Engineer: The target is a cyclase from the Terrabacteria group: MATMFVKHTVNDYASWKRVYDDFAQYRKENGVTGASVHRDAADPNTLVVTHQFGSLSQAQAFANSEELKSTMEKAGVSGPPEIWFTEDVESTPY

The starting antibody Fv is: VH: QVQLVQSGAEVKKPGASVKVSCKAFGYTFTNHTIHWVRQAPGQGLEWVGWIHMNVDLTNYAQKFQGRVTMTRDTSISTAYMELSRLRSDDTAVYYCARYVYGFGAFDIWGQGTMVTVSS VL: DIQMTQSPSSVSASVGDRVTIACRASESIRKYLNWYQQRPGKAPQLLIYAASNLQSGVPSRFSGSGSGTDFTLTINSLQPEDFATYYCQQNYGWSGTFGGGTKLEIK

In silico complex, binder last:
Amino acid sequence: MATMFVKHTVNDYASWKRVYDDFAQYRKENGVTGASVHRDAADPNTLVVTHQFGSLSQAQAFANSEELKSTMEKAGVSGPPEIWFTEDVESTPY
Amino acid sequence: QVQLVQSGAEVKKPGASVKVSCKAFGYTFTNHTIHWVRQAPGQGLEWVGWIHMNVDLTNYAQKFQGRVTMTRDTSISTAYMELSRLRSDDTAVYYCARYVYGFGAFDIWGQGTMVTVSS
Amino acid sequence: DIQMTQSPSSVSASVGDRVTIACRASESIRKYLNWYQQRPGKAPQLLIYAASNLQSGVPSRFSGSGSGTDFTLTINSLQPEDFATYYCQQNYGWSGTFGGGTKLEIK
């Protein structure tokens, strides 16, 4: 299992969220098995978004897709996004 | 020591292409976007574009669309900018710069590469 | 692309003076505005990021302020090494456009 992390600032959260939510079916069809959205506590227009995948190669293919690029532009992402990948080790509910 | 070292000066004729290299030292190359900025003699700074190091993502200033290509080779920590169909008004010093996420700014600059386009 | 208008284009001042440089964005860029110093023949150097944060090693006589569309760089008690060209730069959109520059010359 792999996770793609994206950190970026957005022009307007409500506008970004609308575009993000409209992209949900594309995420499901392209290997995303879970997602989370986090707003930076000090700057709420800076977001951290996670997408889980079955494999690292699926995560990389999604990140390189033209659909994601055009969606980020449409959603009002400001500045170059920070993007990195991890292999999942554990997740512990308490 | 953190630094960016660029390739040497180039002299080109109109219509040619130029490819400038920018080699990074002293930091994890893939943790930062590389931007390219040019400065014509006696003029101000002009943003050309940026290239992402982890994904196939670039963004170019509109005036350079179709003439600029930015690439990278992460195995040697090097970014490249190629400008084609050169004109005399492309004569400038071309800088690469390291973008710092969070700051949103260029904290380390290359020394610059003079590109002269003359007939 | 977001346009950045910088004024004045040049200023003459003496050592010890206070100088203010203005930068205006064509649309709101919130606080995503940087200031750079460029000495003749050298690459630019970062002074201030996110409108008001001093880069490490920058003297406290430099300060930045503003948000939205209007921004200011202030240099208190000018020193001989401060005579250079100053640029603002936006980092709000995917572009990184610069202002036209302000040349600070010794009087």

Analyst: All structures and binding outcomes here are computed predictions, not measurements.

Engineer: Numbering each chain sequentially, with H: for heavy, L: for light and no prefix for the target, what is the expected affinity change for H:Thr58Lys, L:Arg30Tyr and L:Tyr92Phe?

Analyst: A large decrease, so the starting design remains the reference, our best so far. There, L:Tyr92 hydrogen-bonds to Asn11, while L:Arg30 grazes that loop and H:Thr58 grazes Lys69. Phenylalanine lacks the hydroxyl for that bond, but the variant cannot be placed reliably on the target, and no single replacement can be blamed.

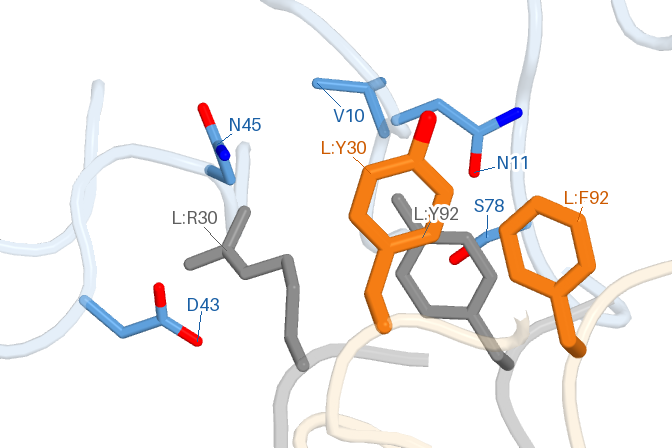
L:Tyr92Phe and L:Arg30Tyr near Val10, Asn11 and Asn45, with old side chains gray, new ones orange and target residues blue. Here and below, any dashes link polar atoms that lie close in one sampled model; the description keeps to bonds found in a majority of the models.

Engineer: Are H:Tyr101Thr, L:Arg30Gly and L:Trp94Arg likely to harm binding?

Analyst: Yes, they are predicted to be very harmful. In the reference, H:Tyr101 lies along Pro80, Pro81 and Glu82, and L:Trp94 covers Met72, Glu73, Gly79 and Pro81. Charged arginine may suit that largely nonpolar patch poorly, though there is no trustworthy complex to check.

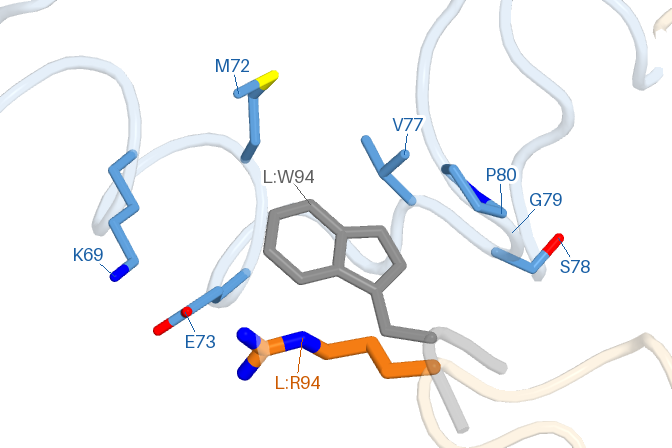
L:Trp94Arg, overlaid on the reference pose, near Met72, Glu73 and Gly79.

Engineer: Is the variant with H:Trp50Leu, H:Asp56Asn and L:Trp94Ser an improvement over the reference?

Analyst: No, predicted binding is far worse. The replacements remove the rings resting on Pro80 and the Met72 patch, and neutralize the residue beside Asn64. Lost aromatic packing is a plausible cause, but the variant's placement is too uncertain to confirm it.

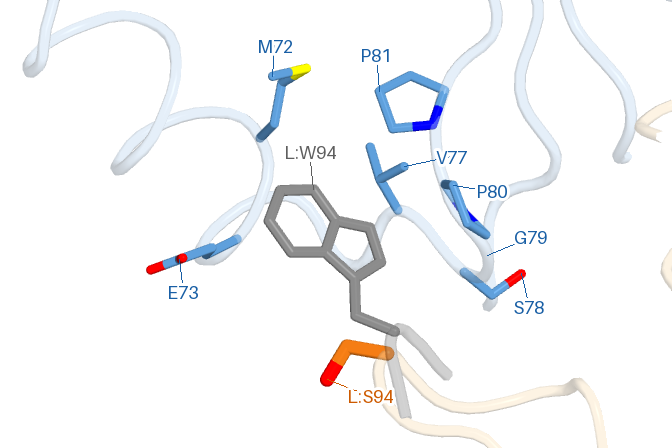
L:Trp94Ser, overlaid on the reference pose, near Met72, Gly79 and Pro81.

Engineer: How is affinity expected to change with H:Tyr101Val alone?

Analyst: It increases, and this becomes the reference. In CDR-H3, valine gives up tyrosine's contact with Pro80, keeps Pro81 and Glu82, and adds Lys7 and His8, while its backbone hydrogen-bonds to Glu82. H:Asn31 also gains a backbone bond with Ile83 and packing against Trp84. The smaller side chain probably lets the heavy chain settle against these target strands.

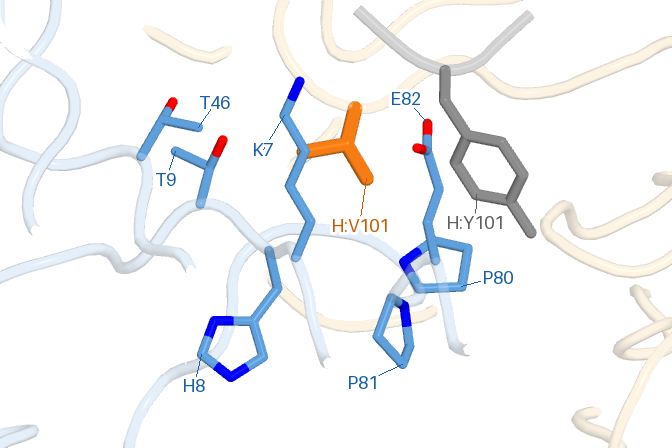
H:Tyr101Val among Lys7, His8, Pro81 and Glu82.

Engineer: Is adding H:Thr58Leu and L:Tyr92Lys likely to hurt?

Analyst: No, the pair is predicted to help, and both carry forward. H:58 bonds to Lys69 through its backbone with either side chain. L:Lys92 only brushes Asn11, where tyrosine packs, and L:Trp94 moves its hydrogen bond from the backbone of Gly79 to that of Val77. These contacts do not clearly explain the gain.

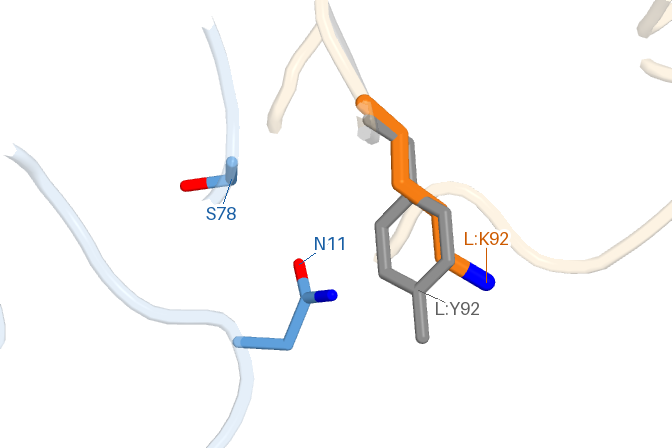
L:Tyr92Lys beside Asn11 and Ser78.

Engineer: Do H:His35Leu and H:Tyr99Val improve on that reference?

Analyst: No, modelled binding weakens. H:35 loses its light touch on Pro80, and valine at H:99 reaches only Pro80, whereas tyrosine also covers Gly79. The H:Val101 backbone bond to Glu82 disappears, though H:Gly102 gains one to Thr9. Thinner coverage of the Gly79 loop may be the cost.

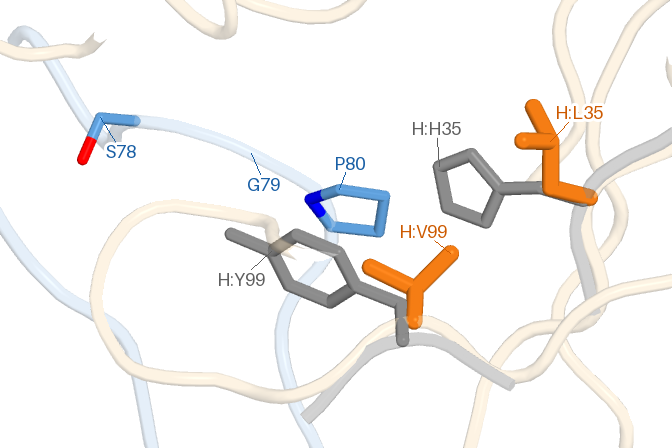
H:Tyr99Val and H:His35Leu near Ser78, Gly79 and Pro80.

Engineer: What affinity change is expected from H:Asn31Trp with L:Trp94Ala?

Analyst: A decrease. In CDR-H1, asparagine pairs its backbone with Ile83 and rests against Trp84, while tryptophan merely skims that strand. In CDR-L3, alanine gives up the packing on Met72, Glu73, Val77 and Pro81. Both sites lose contact, so either could be responsible.

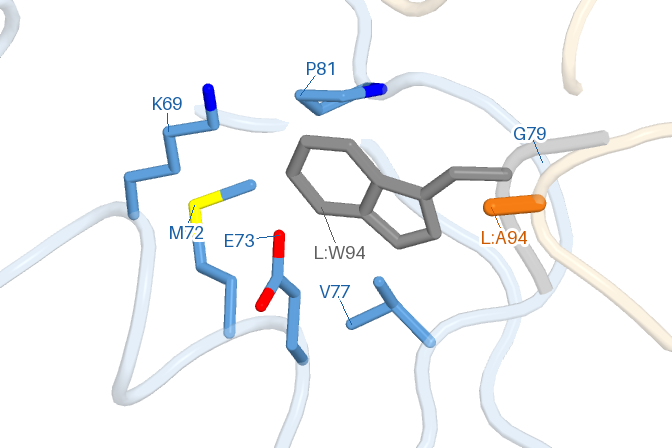
L:Trp94Ala facing Met72, Glu73, Val77 and Pro81.

Engineer: Are L:Asn91His and L:Gly96Phe likely to be harmful?

Analyst: No, they are predicted to be beneficial, and both join the reference. L:Asn91 hardly reaches Ser78, but with histidine the backbone hydrogen-bonds to Ser78 and Gly79. L:Gly96 has no lasting contact, whereas phenylalanine lies against Gly79 and Pro80. The ring may fill empty space and steady the loop pairing, although this step does not separate the replacements.

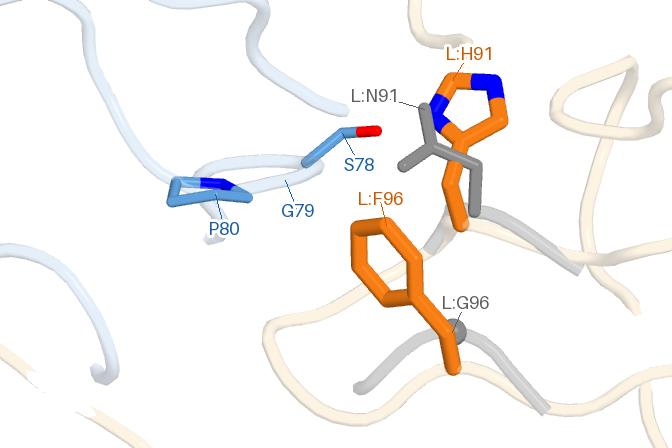
L:Asn91His and L:Gly96Phe around Ser78, Gly79 and Pro80.

Engineer: Is L:Trp94Phe by itself an improvement?

Analyst: No, it is computed to be on par, so the reference keeps tryptophan. Phenylalanine cannot make the indole's hydrogen bond to the Gly79 backbone, but it covers much the same surface, including Lys69, Met72 and Glu73, and trades Pro81 for Val77. That suggests aromatic packing matters more here than the bond.

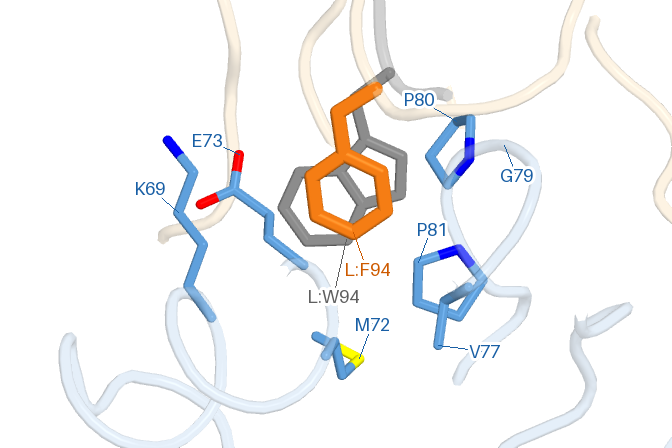
L:Trp94Phe against Lys69, Met72, Glu73 and Val77.

Engineer: What is the expected effect of L:Lys92Thr and L:Trp94Asn on affinity?

Analyst: A drop. L:92 is marginal with either residue, but asparagine at L:94 holds none of tryptophan's contacts. The bonds from H:His52 to Pro81 and H:Asn54 to Ile83 also go. A small polar side chain seems a poor substitute for the ring, though threonine may contribute.

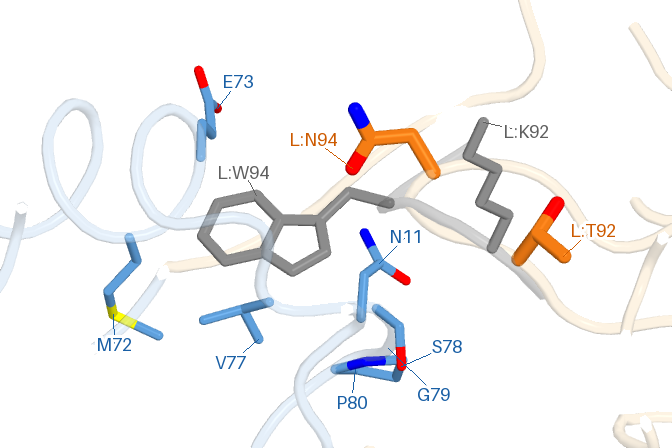
L:Trp94Asn and L:Lys92Thr near Asn11, Met72, Ser78 and Gly79.

Engineer: Would H:Met53Gly with H:Tyr99Trp be likely to damage binding?

Analyst: No, predicted binding improves, and both are kept. Tryptophan covers Gly79 and Pro80 as tyrosine does, and H:53 makes no stable contact either way. Elsewhere in CDR-H2, H:Val55 gains Ala63, H:Leu57 gains Met72 and the H:Leu58 backbone bonds to Lys69, while bonds to Pro81 and Ile83 are lost. Glycine may let that loop shift, or the broader ring may fit better.

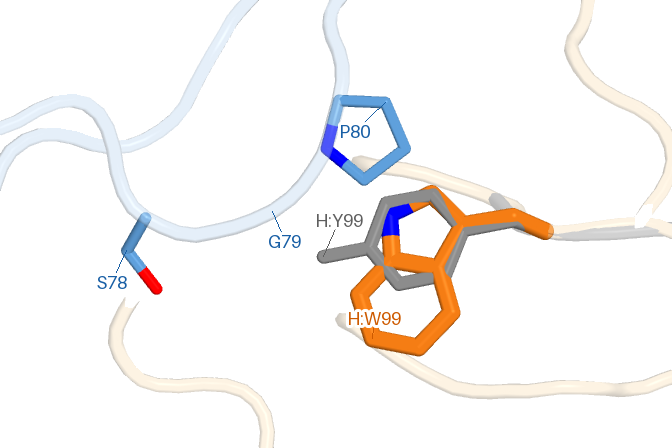
H:Tyr99Trp beside Ser78, Gly79 and Pro80.

Engineer: Does combining H:Leu57Met, L:Tyr32Lys and L:Trp94Phe improve on the reference?

Analyst: Yes, it is a predicted improvement and becomes the reference. Methionine keeps Lys69 and Pro81 but releases Met72. Lysine preserves tyrosine's bond to the Val10 backbone and its packing on Asn11 and Ser78, without Thr9. Phenylalanine adds Val77, and new bonds link H:Asn59 to Lys69 and the L:Lys92 backbone to Asn11. Since L:Trp94Phe alone is neutral in the earlier setting, the gain probably depends on its companions.

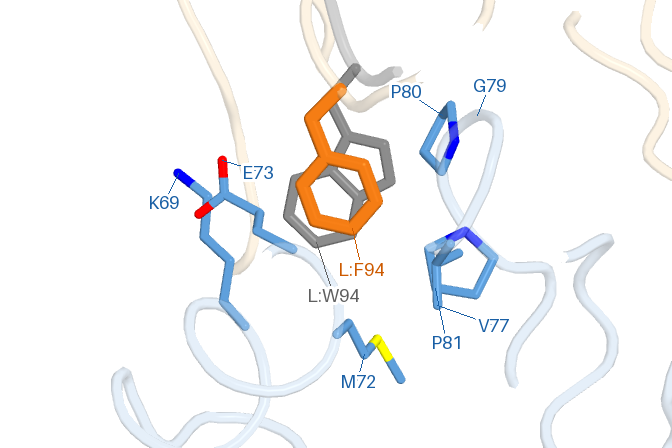
L:Trp94Phe amid Met72, Val77, Pro80 and Pro81.

Engineer: What change in affinity is expected for H:Thr30Tyr and H:Trp50Met?

Analyst: A large decrease. Threonine only grazes Ile83, whereas tyrosine packs against Trp84, and methionine still meets Pro80. Yet H:Val55 loses Ala63, and H:Met57 and H:Asn59 lose Lys69. H:Trp50 may brace CDR-H2, which fits the poor result with leucine, but neither step changes it alone.

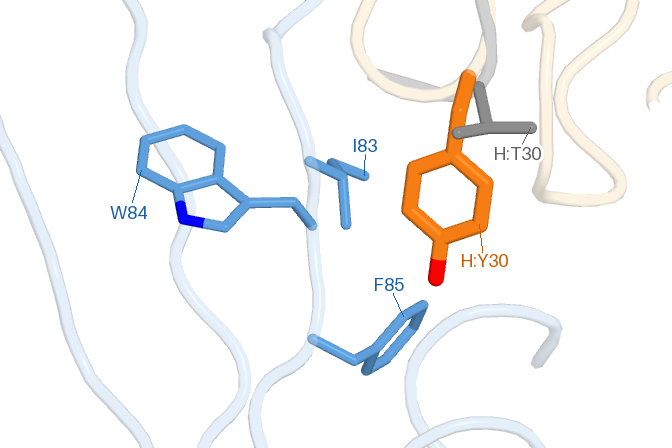
H:Thr30Tyr near Ile83, Trp84 and Phe85.

Engineer: Are H:Val55Leu and L:Phe94Tyr likely to weaken binding?

Analyst: Yes, the prediction is unfavorable. Leucine retains Ala63, Ile83 and Phe85 and adds Asn64, but tyrosine loses Lys69 and Met72. The bonds from H:His52 to Ile83 and H:Asn59 to Lys69 vanish too. The hydroxyl may be unwelcome near Met72, or leucine's extra bulk may displace its loop.

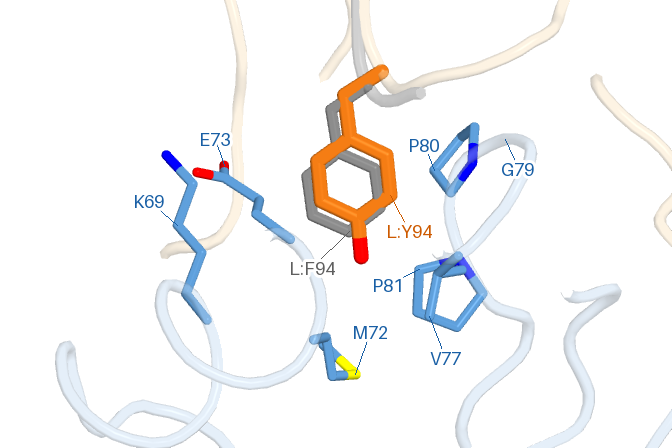
L:Phe94Tyr near Lys69, Met72, Glu73 and Val77.

Engineer: Is the variant with H:Asn31Tyr and L:Lys92His better than the reference?

Analyst: No, modelled binding is about level, and neither is kept. Tyrosine preserves the backbone pairing with Ile83 and the packing on Trp84, which may explain why it is tolerated. Histidine adds packing and a side-chain hydrogen bond to Asn11, without evident benefit.

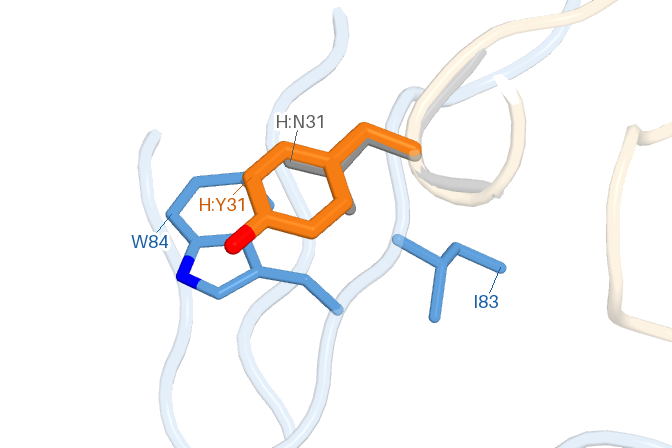
H:Asn31Tyr beside Ile83 and Trp84.

Engineer: What is the expected affinity change for L:Lys92Tyr?

Analyst: None to speak of, so lysine stays. Restoring tyrosine keeps the backbone bond to Asn11 and adds packing there. With lysine, histidine and tyrosine faring alike, this side chain appears to matter little in the present setting.

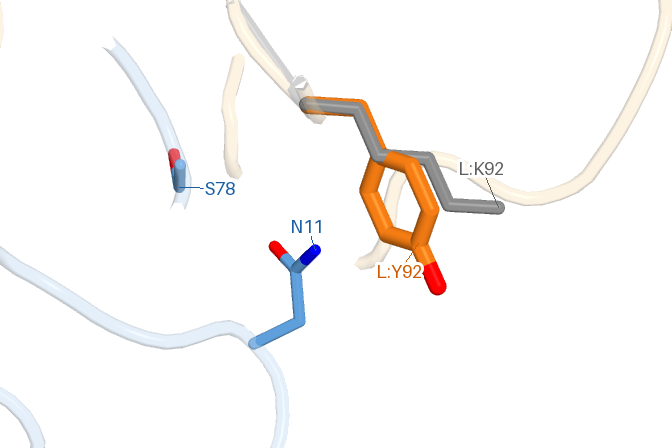
L:Lys92Tyr beside Asn11 and Ser78.

Engineer: Which design comes out best overall?

Analyst: The current reference, with a confidently modelled interface and far better predicted binding than the start. It carries H:Met53Gly, H:Leu57Met, H:Thr58Leu, H:Tyr99Trp, H:Tyr101Val, L:Tyr32Lys, L:Asn91His, L:Tyr92Lys, L:Trp94Phe and L:Gly96Phe.

Its sequence is: VH: QVQLVQSGAEVKKPGASVKVSCKAFGYTFTNHTIHWVRQAPGQGLEWVGWIHGNVDMLNYAQKFQGRVTMTRDTSISTAYMELSRLRSDDTAVYYCARWVVGFGAFDIWGQGTMVTVSS VL: DIQMTQSPSSVSASVGDRVTIACRASESIRKKLNWYQQRPGKAPQLLIYAASNLQSGVPSRFSGSGSGTDFTLTINSLQPEDFATYYCQQHKGFSFTFGGGTKLEIK

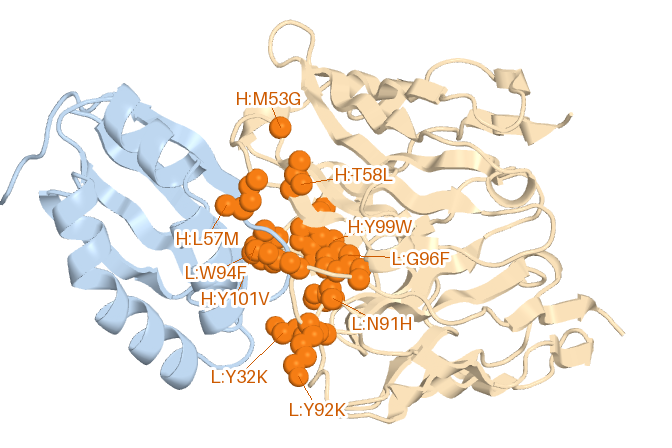
The final complex, with the target pale blue, the binder pale orange and side chains that differ from the start as orange spheres.

Engineer: What does this target want from a binder?

Analyst: The predictions favor aromatic rings around the Gly79 and Pro80 loop, supplied by H:Trp50, H:Trp99 and L:Phe96, with phenylalanine or tryptophan at L:94 bridging to the Met72 helix. At H:101 they favor compact valine over tyrosine, the only gain traced to a single replacement. H:Val55 and H:Met57 extend the nonpolar packing to Phe85 and Pro81.

Around that core, they favor keeping the backbone hydrogen bonds from H:31 to Ile83, H:101 to Glu82, CDR-H2 to Asn64 and Lys69, and CDR-L3 to Asn11, Ser78 and Gly79. Side chains at H:31 and L:92 have some freedom while those bonds survive.

They disfavor designs with small, polar or charged residues at L:94, or without the ring at H:50 or H:99, and even the conservative pairing of H:Val55Leu with L:Phe94Tyr. Those warnings all come from combined replacements, so each position's share is an inference.